# Tuning a minibinder against a B3/B4 domain

The target is a B3/B4 tRNA-binding domain-containing protein from a marine sediment metagenome.

Target: MGEDLIKHPLVNAWDEAHLKFNSDPDKFPPSIKALLKRIKKGGGFPFINSAVALFNYISIKYLIPCGGDDVSKIEGNLHLGFAKGDEYFIALGSEKKENPQPGEVIYFDDKNLKVMCRRWNWRNGDFSKITEDTKKMVINIDGIGAVPQSIIEEARDELAKLLIEQCKAELTTDLLDRNNRETKIDF

Starting binder: MKKSKLKGKNKFIFLIPVNDFSDLSEEEMDFVFEVAEDPSLTFEEKIRLYEEKGIYSNKISIDN

This is the structural model for those sequences.
């Protein structure tokens, strides 16, 4: 039934989205696929804080990529777009400097060109990692056209409820699309 | 010098980037790679070229 959720159509849609950008999802799995592989192997989730636990729970429940960044570690604007190739990345838990490939989809700080996540949602970076001390975070629920927006909205609503109830969160939300490409966070 | 731990609610911002990256054609992605690899173009010039082709990115402005 759910024994191999890795083959679920919603998960496969993300594999196909990554293939569009020359990112091999077997080598560089979208975050939801990596999360499901970890569960299948019986792996636990290191506890960082309640918010991370909640968005990982929602990611598994709805089969959608979820992630987050500590806002206090972002100097400029957070940008989801195409890499030039000279942006600076250090993977979570690593000291090795890396650069994305030109045209790679990345989350990055556009002032200092530090990369927060490579290959869209494949590998989180160390610069903006969420810790037990994080008070302000940006949480992303990544959407693609192949995934029904109603699923994304339901995941958003449940995650918001859980964060308010369990983390005493103050929340704002914005949905970014071709007609609403930019948003402003005021802290 | 005084330091205090802030008490209060955690602030969270949900971003739901629903974009057309997954719907790009092979020809559109070839354009992205050609533009991305061009060293004569600034970041802003690359963004303008992408947008003229209907290929958008998302920007989250952070004002503290």
């Amino acid at each position: 039934m759910g024994e191999d959720l890795i083959k679920h159509p919603l998960v496969n849609a993300w594999d196909e989205a990554h293939l569009k950008f020359n990112s091999d999802p077997d080598k560089f799995p979208p975050s939801i696929k990596a999360l499901l592989k970890r569960i299948k192997k019986g792996g636990g989730f290191p506890f960082i804080n309640s918010a991370v636990a909640l968005f990982n729970y929602i990611s598994i429940k709805y089969l959608i990529p979820c992630g987050g960044d500590d806002v206090s570690k972002i100097e400029g604007n957070l940008h989801l777009g195409f890499a030039k190739g000279d942006e600076y990345f250090i993977a979570l838990g690593s000291e090795k400097k890396e650069n994305p490939q030109p045209g790679e989809v990345i989350y990055f700080d556009d002032k200092n060109l530090k990369v927060m996540c490579r290959r869209w949602n494949w590998r989180n970076g160390d610069f903006s990692k969420i810790t037990e001390d994080t008070k302000k975070m940006v949480i992303n629920i990544d959407g693609i056209g192949a995934v029904p927006q109603s699923i994304i909205e339901e995941a958003r609503d449940e995650l918001a409820k859980l964060l308010i109830e369990q983390c005493k969160a103050e929340l704002t939300t914005d949905l970014l699309d071709r007609n609403n490409r930019e948003t402003k966070i005021d802290f | 010098m005084k330091k205090s731990k802030l008490k209060g609610k955690n602030k969270f911002i949900f971003l739901i980037p629903v974009n057309d990256f997954s719907d790009l054609s092979e020809e559109e992605m070839d354009f992205v790679f050609e533009v991305a690899e061009d060293p004569s173009l600034t970041f802003e010039e690359k963004i303008r070229l992408y947008e003229e082709k209907g290929i958008y990115s998302n920007k989250i402005s952070i004002d503290n």

The 64-residue binder pairs two strands with the target's strands, while its helices lie against the patch around target F82 and P102. All structures and binding effects here are computational predictions, not measurements. Each mutant is compared with the parent, the best design so far. Mutated positions are always the binder's.

## K to R at position 11, D to T at 20, V to I at 32

Problem: How do these mutations affect predicted binding?

Solution: Hardly at all, so the parent stays. The pose shifts. In the first strand, R11 gains backbone hydrogen bonds to target K135 and E170, and helix residue I32 adds target F21. Loop residue T20 loses the salt bridge to target R178, perhaps offsetting those gains.

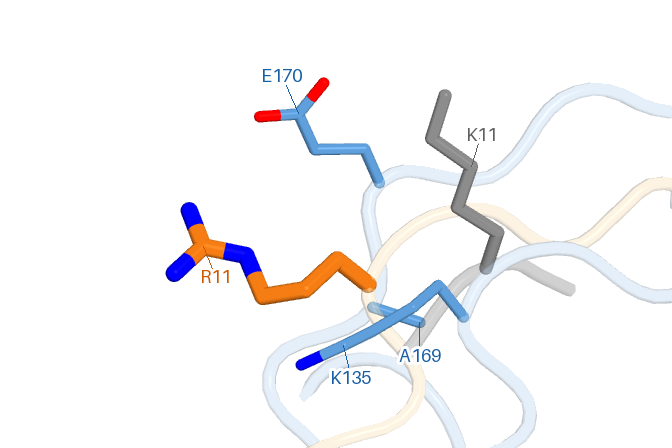
K to R at position 11 near target K135 and E170, with the old side chain gray, the new orange and target residues blue. The close-ups each come from a single predicted structure, whose polar contacts are dashed; the text goes by what most predictions agree on, which may be fewer bonds.

## I to D at position 16, F to D at 21, K to F at 59

Problem: Does predicted binding go up, down or stay flat?

Solution: Far down, with no reliable placement. Binder F21 had nestled among target L80, F82, V105 and W120, where a charge is probably unwelcome. Second-strand K59 also gives up its salt bridge to target E182, so blame is uncertain.

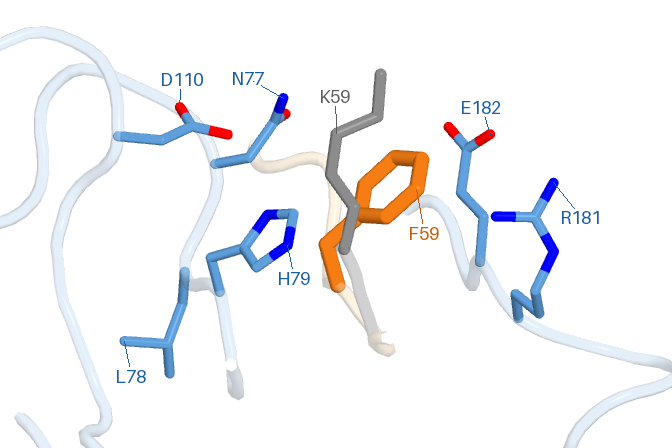
K to F at position 59 near target N77 and E182.

## F to E at position 21, S to N at 22, I to E at 60

Problem: Is this mutant predicted to engage the target more strongly?

Solution: No, far less strongly, and its pose is uncertain. Acids replace both binder F21 and I60, which had rested against target L78, L176 and I185. Burying charge in these greasy sites is likely costly.

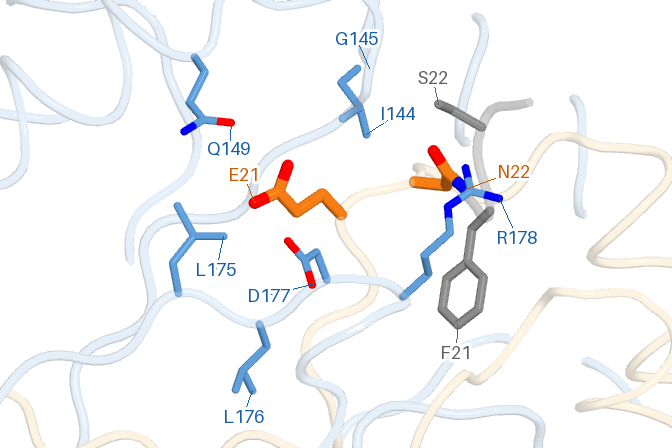
F to E at position 21 and S to N at 22, overlaid on the parent's pose near target I144 and L176.

## N to D at position 10, I to V at 16, E to R at 51

Problem: Weaker or stronger in prediction?

Solution: Weaker. Strand residue V16 gains backbone bonds to target I139 and I141, while positions 10 and 51 have little contact before or after. The contacts leave the decline unexplained.

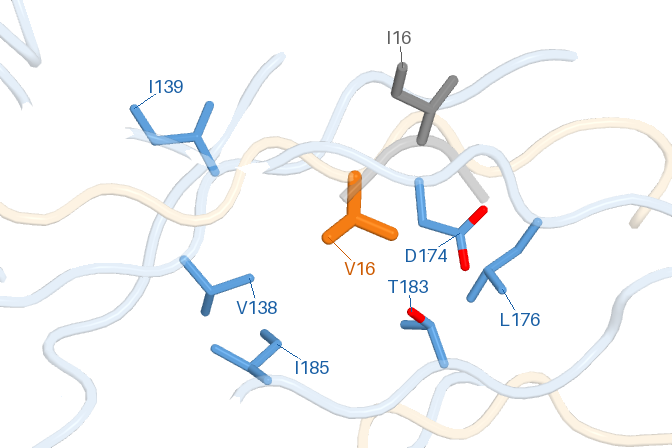
I to V at position 16 near target I139 and L176.

## F to L at position 14

Problem: Is this worth keeping for predicted binding?

Solution: Yes, it improves, and this becomes the parent. Phenylalanine leaned on target T173 alone. Leucine also reaches target I139, I141, R156, L159 and A160, and its backbone pairs with target T172 and D174. The smaller, flexible side chain apparently lets the first strand settle in.

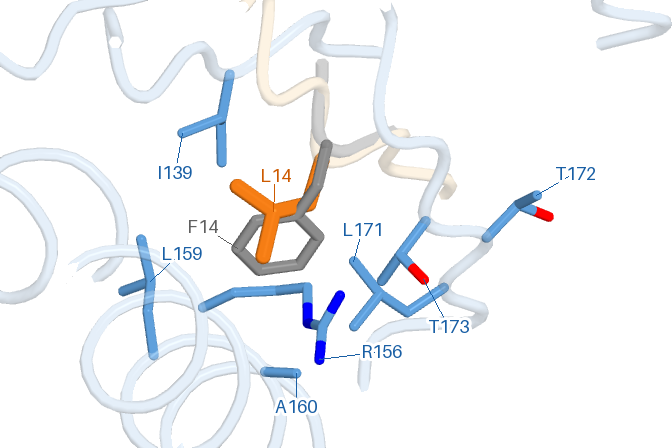
F to L at position 14 among target I139, L159 and A160.

## F to K at position 12

Problem: How is predicted binding affected?

Solution: Very negatively; the parent stays. Binder F12 filled a pocket including target M137, I139 and L163. Lysine lies instead by target K136, E170 and F187 as the pose shifts, suggesting that the pocket rejects charge.

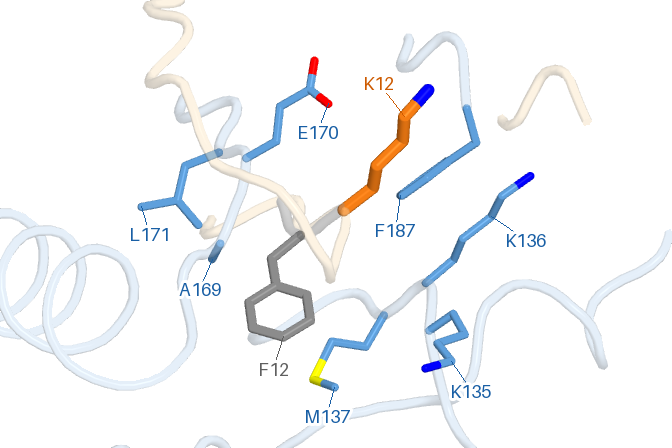
F to K at position 12 near target K136, E170 and F187.

## F to I at position 12, P to H at 17, I to V at 60

Problem: Up, down or flat for predicted binding?

Solution: Up, and all three carry forward. Binder I12 keeps the pocket hydrophobic and adds target L171. Unlike proline, H17 has a backbone NH and a polar ring, and it gains hydrogen bonds to target I141 and N140. Binder V60 loses some packing. No mutation can be credited alone.

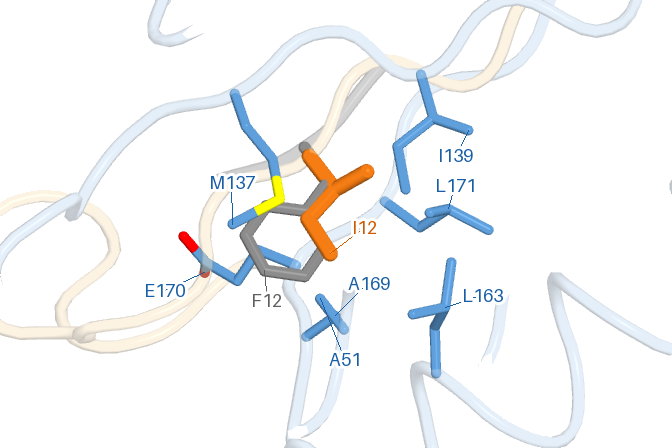
F to I at position 12 among target M137, I139 and L163.

## S to I at position 4, I to W at 16, D to L at 20

Problem: Should we expect stronger engagement?

Solution: No, much weaker. Binder I4 finds target F47, but W16 loses isoleucine's contacts with target E153 and R156, and L20 forfeits salt bridges to target R178 and R181. Tryptophan may be too bulky for this strand site.

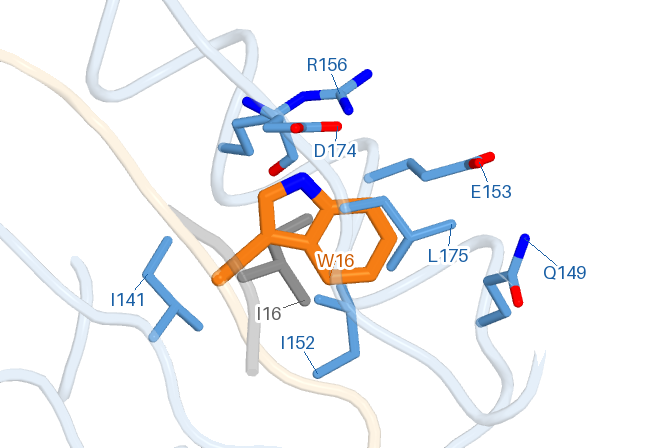
I to W at position 16 near target Q149, I152 and L175.

## F to E at position 43, N to I at 58, D to F at 63

Problem: Is the modelled binding weaker or stronger?

Solution: Much weaker. Helix position 43 trades packing against target F108 and D110 for likely repulsion from target E87. Strand residue I58 loses a hydrogen bond to target R181. Removing the acid at 63, beside target D186, brings no rescue.

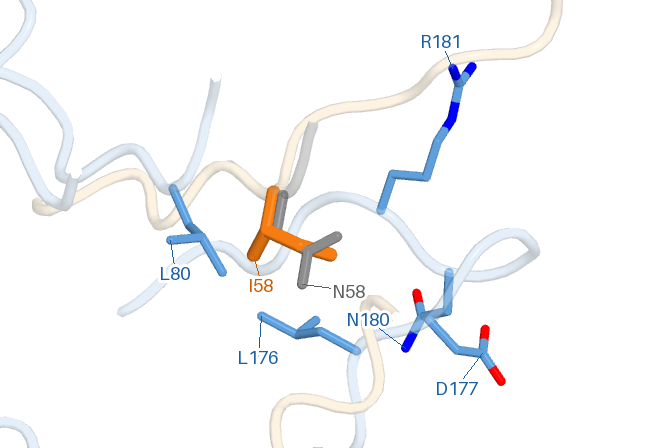
N to I at position 58 near target L176 and R181.

## K to P at position 3, N to S at 10, L to V at 24

Problem: Do predictions favor keeping these loop mutations?

Solution: No, binding declines sharply. Binder S10 loses asparagine's hydrogen bond to the backbone of target C167. Position 3 stays free and V24 keeps its backbone bond to target K20, so the contacts explain little of the drop.

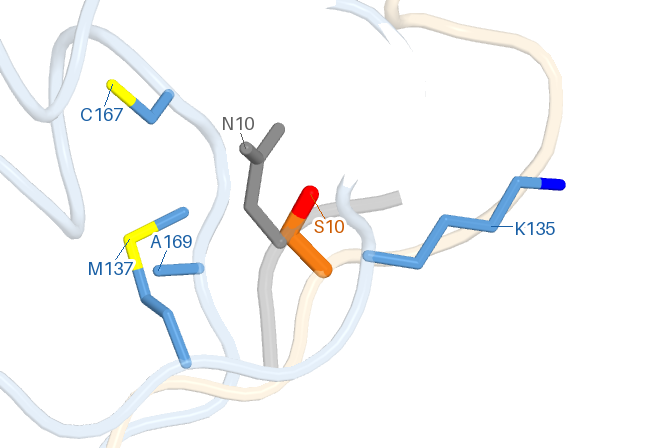
N to S at position 10 near target C167 and A169.

## L to Y at position 14, Y to R at 56, V to I at 60

Problem: What happens to predicted binding?

Solution: It falls. Binder Y14 only grazes the target, losing leucine's pocket and backbone pairing; again a ring seems to fit poorly. Loop residue R56 loosens contact with target R181, although I60 regains packing against target L78 and I185.

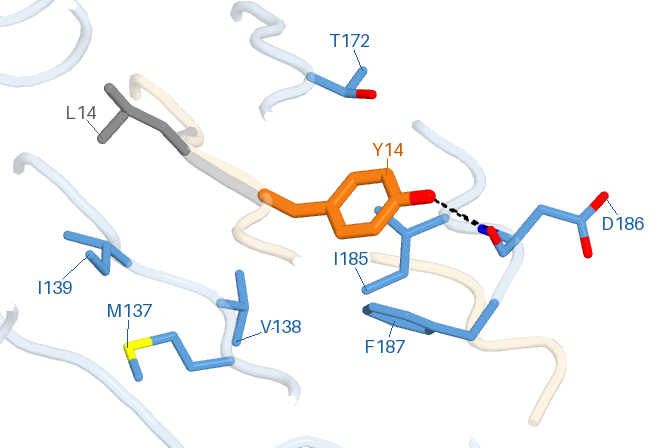
L to Y at position 14 near target I139 and T172.

## L to Y at position 6, V to I at 18, E to K at 37

Problem: Does computed binding go up, down or stay flat?

Solution: Up, making this the parent. The longer I18 extends from the first strand to target Q149, I152 and L175, a plausible source of the gain. Binder Y6 makes no lasting contact, and position 37 still touches target P102.

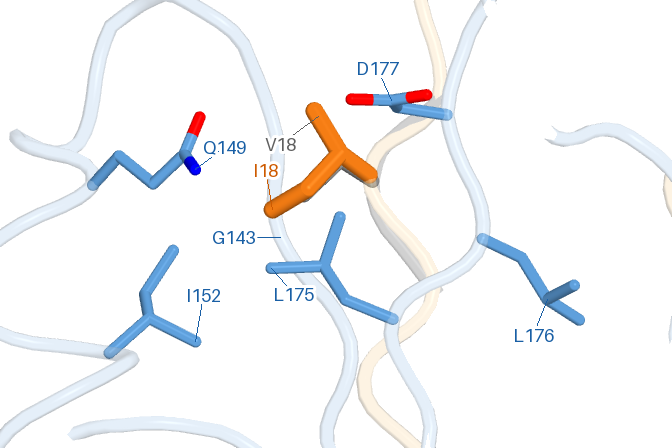
V to I at position 18 beside target Q149, I152 and L175.

## M to D at position 29

Problem: Will this strengthen predicted binding?

Solution: No, it weakens greatly, and the parent stays. In the first helix, methionine lay against target K20 and F21. Short, charged aspartate scarcely reaches either, so nonpolar reach seems to matter more than an opposite charge near the lysine.

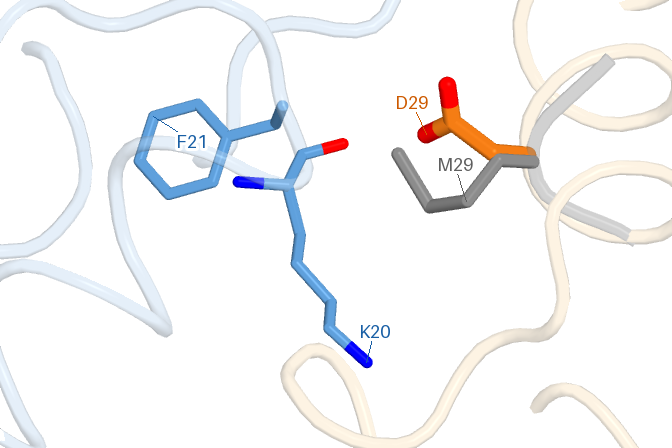
M to D at position 29 beside target K20 and F21.

## K to G at position 9, D to L at 20, F to Y at 43

Problem: Weaker or stronger, as modelled?

Solution: Far weaker. Binder L20 swaps the salt bridge to target R178 for contact with target L80. Binder Y43 leaves target F108 and D110 and hydrogen-bonds to the backbone of target F82. Either change could hurt; position 9 had little contact to lose.

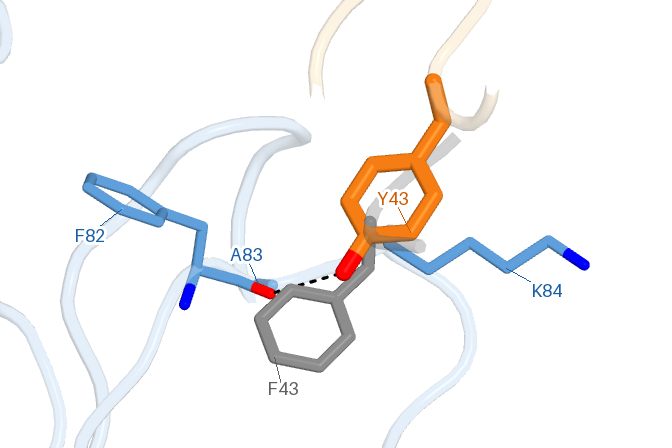
F to Y at position 43 near target F82, A83 and K84.

## L to V at position 15, Y to K at 56, K to N at 59

Problem: Would adopting these help predicted binding?

Solution: No, it declines steeply. Binder V15 exchanges target V138 and D174 for L176, while K56 still touches target R181. Binder N59 hydrogen-bonds to target H79 but loses the salt bridge to target E182, possibly a poor trade.

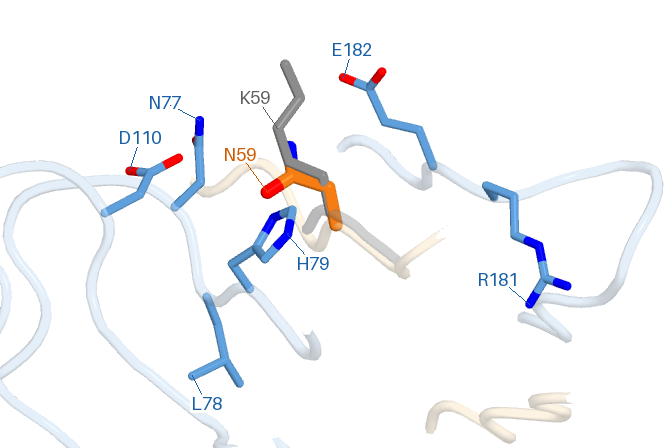
K to N at position 59 near target H79 and E182.

## Y to L at position 6

Problem: How is predicted binding affected?

Solution: It isn't, really, so Y6 stays. Neither side chain holds the target steadily from this loop. This suggests that tyrosine contributed little to the earlier gain.

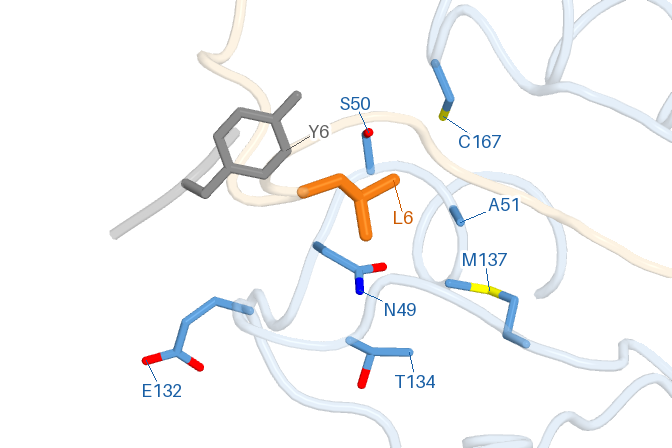
Y to L at position 6 near target N49 and C167.

## Y to H at position 6, I to F at 12, I to Y at 55

Problem: Up, down or flat in prediction?

Solution: Far down. Binder H6 stays free, and loop residue Y55 largely loses isoleucine's contact with target F82. Binder F12 returns to its pocket without touching target I139 or L171. Earlier parents tolerated phenylalanine, so it may not be the cause.

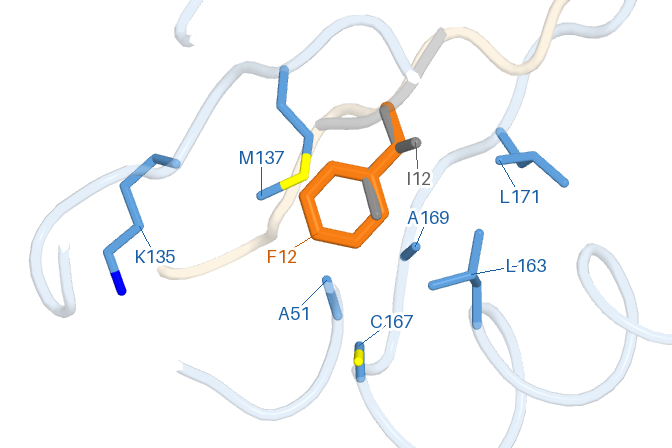
I to F at position 12 among target A51, M137 and L163.

## What the predictions favor

The best design is the mutant that introduced Y6, I18 and K37, and it also carries I12, L14, H17 and V60. It has a confidently modelled interface and is predicted to bind far better than the start.

Final binder: MKKSKYKGKNKIILLIHINDFSDLSEEEMDFVFEVAKDPSLTFEEKIRLYEEKGIYSNKVSIDN

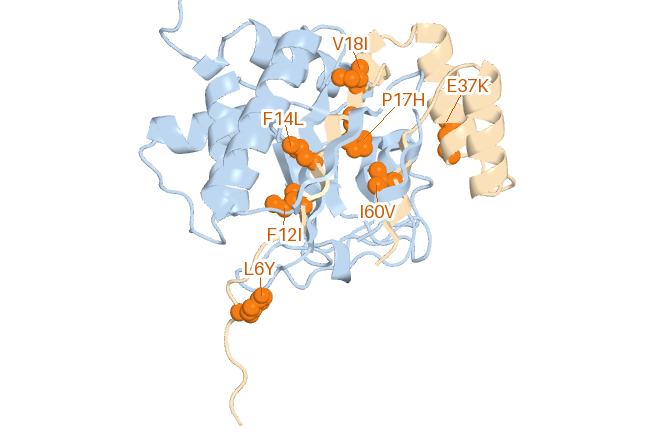
The final complex, with the target pale blue, the binder pale orange and changed side chains as orange spheres.

The predictions favor two backbone-paired strands, the first bearing branched aliphatic side chains at binder positions 12, 14, 16 and 18. Leucine at 14 has the clearest support. Histidine at 17 suits target N140, and a modest hydrophobe serves at 60. Outside the strands, they favor keeping binder F21, M29, F43 and I55 for nonpolar contact, and D20 and K59 opposite target R178 and E182.

They disfavor charge at binder positions 12 and 29 and an aromatic ring at 14. Acids at 21, 43 or 60 and tryptophan at 16 also look unfavorable, though these were tested only alongside other mutations.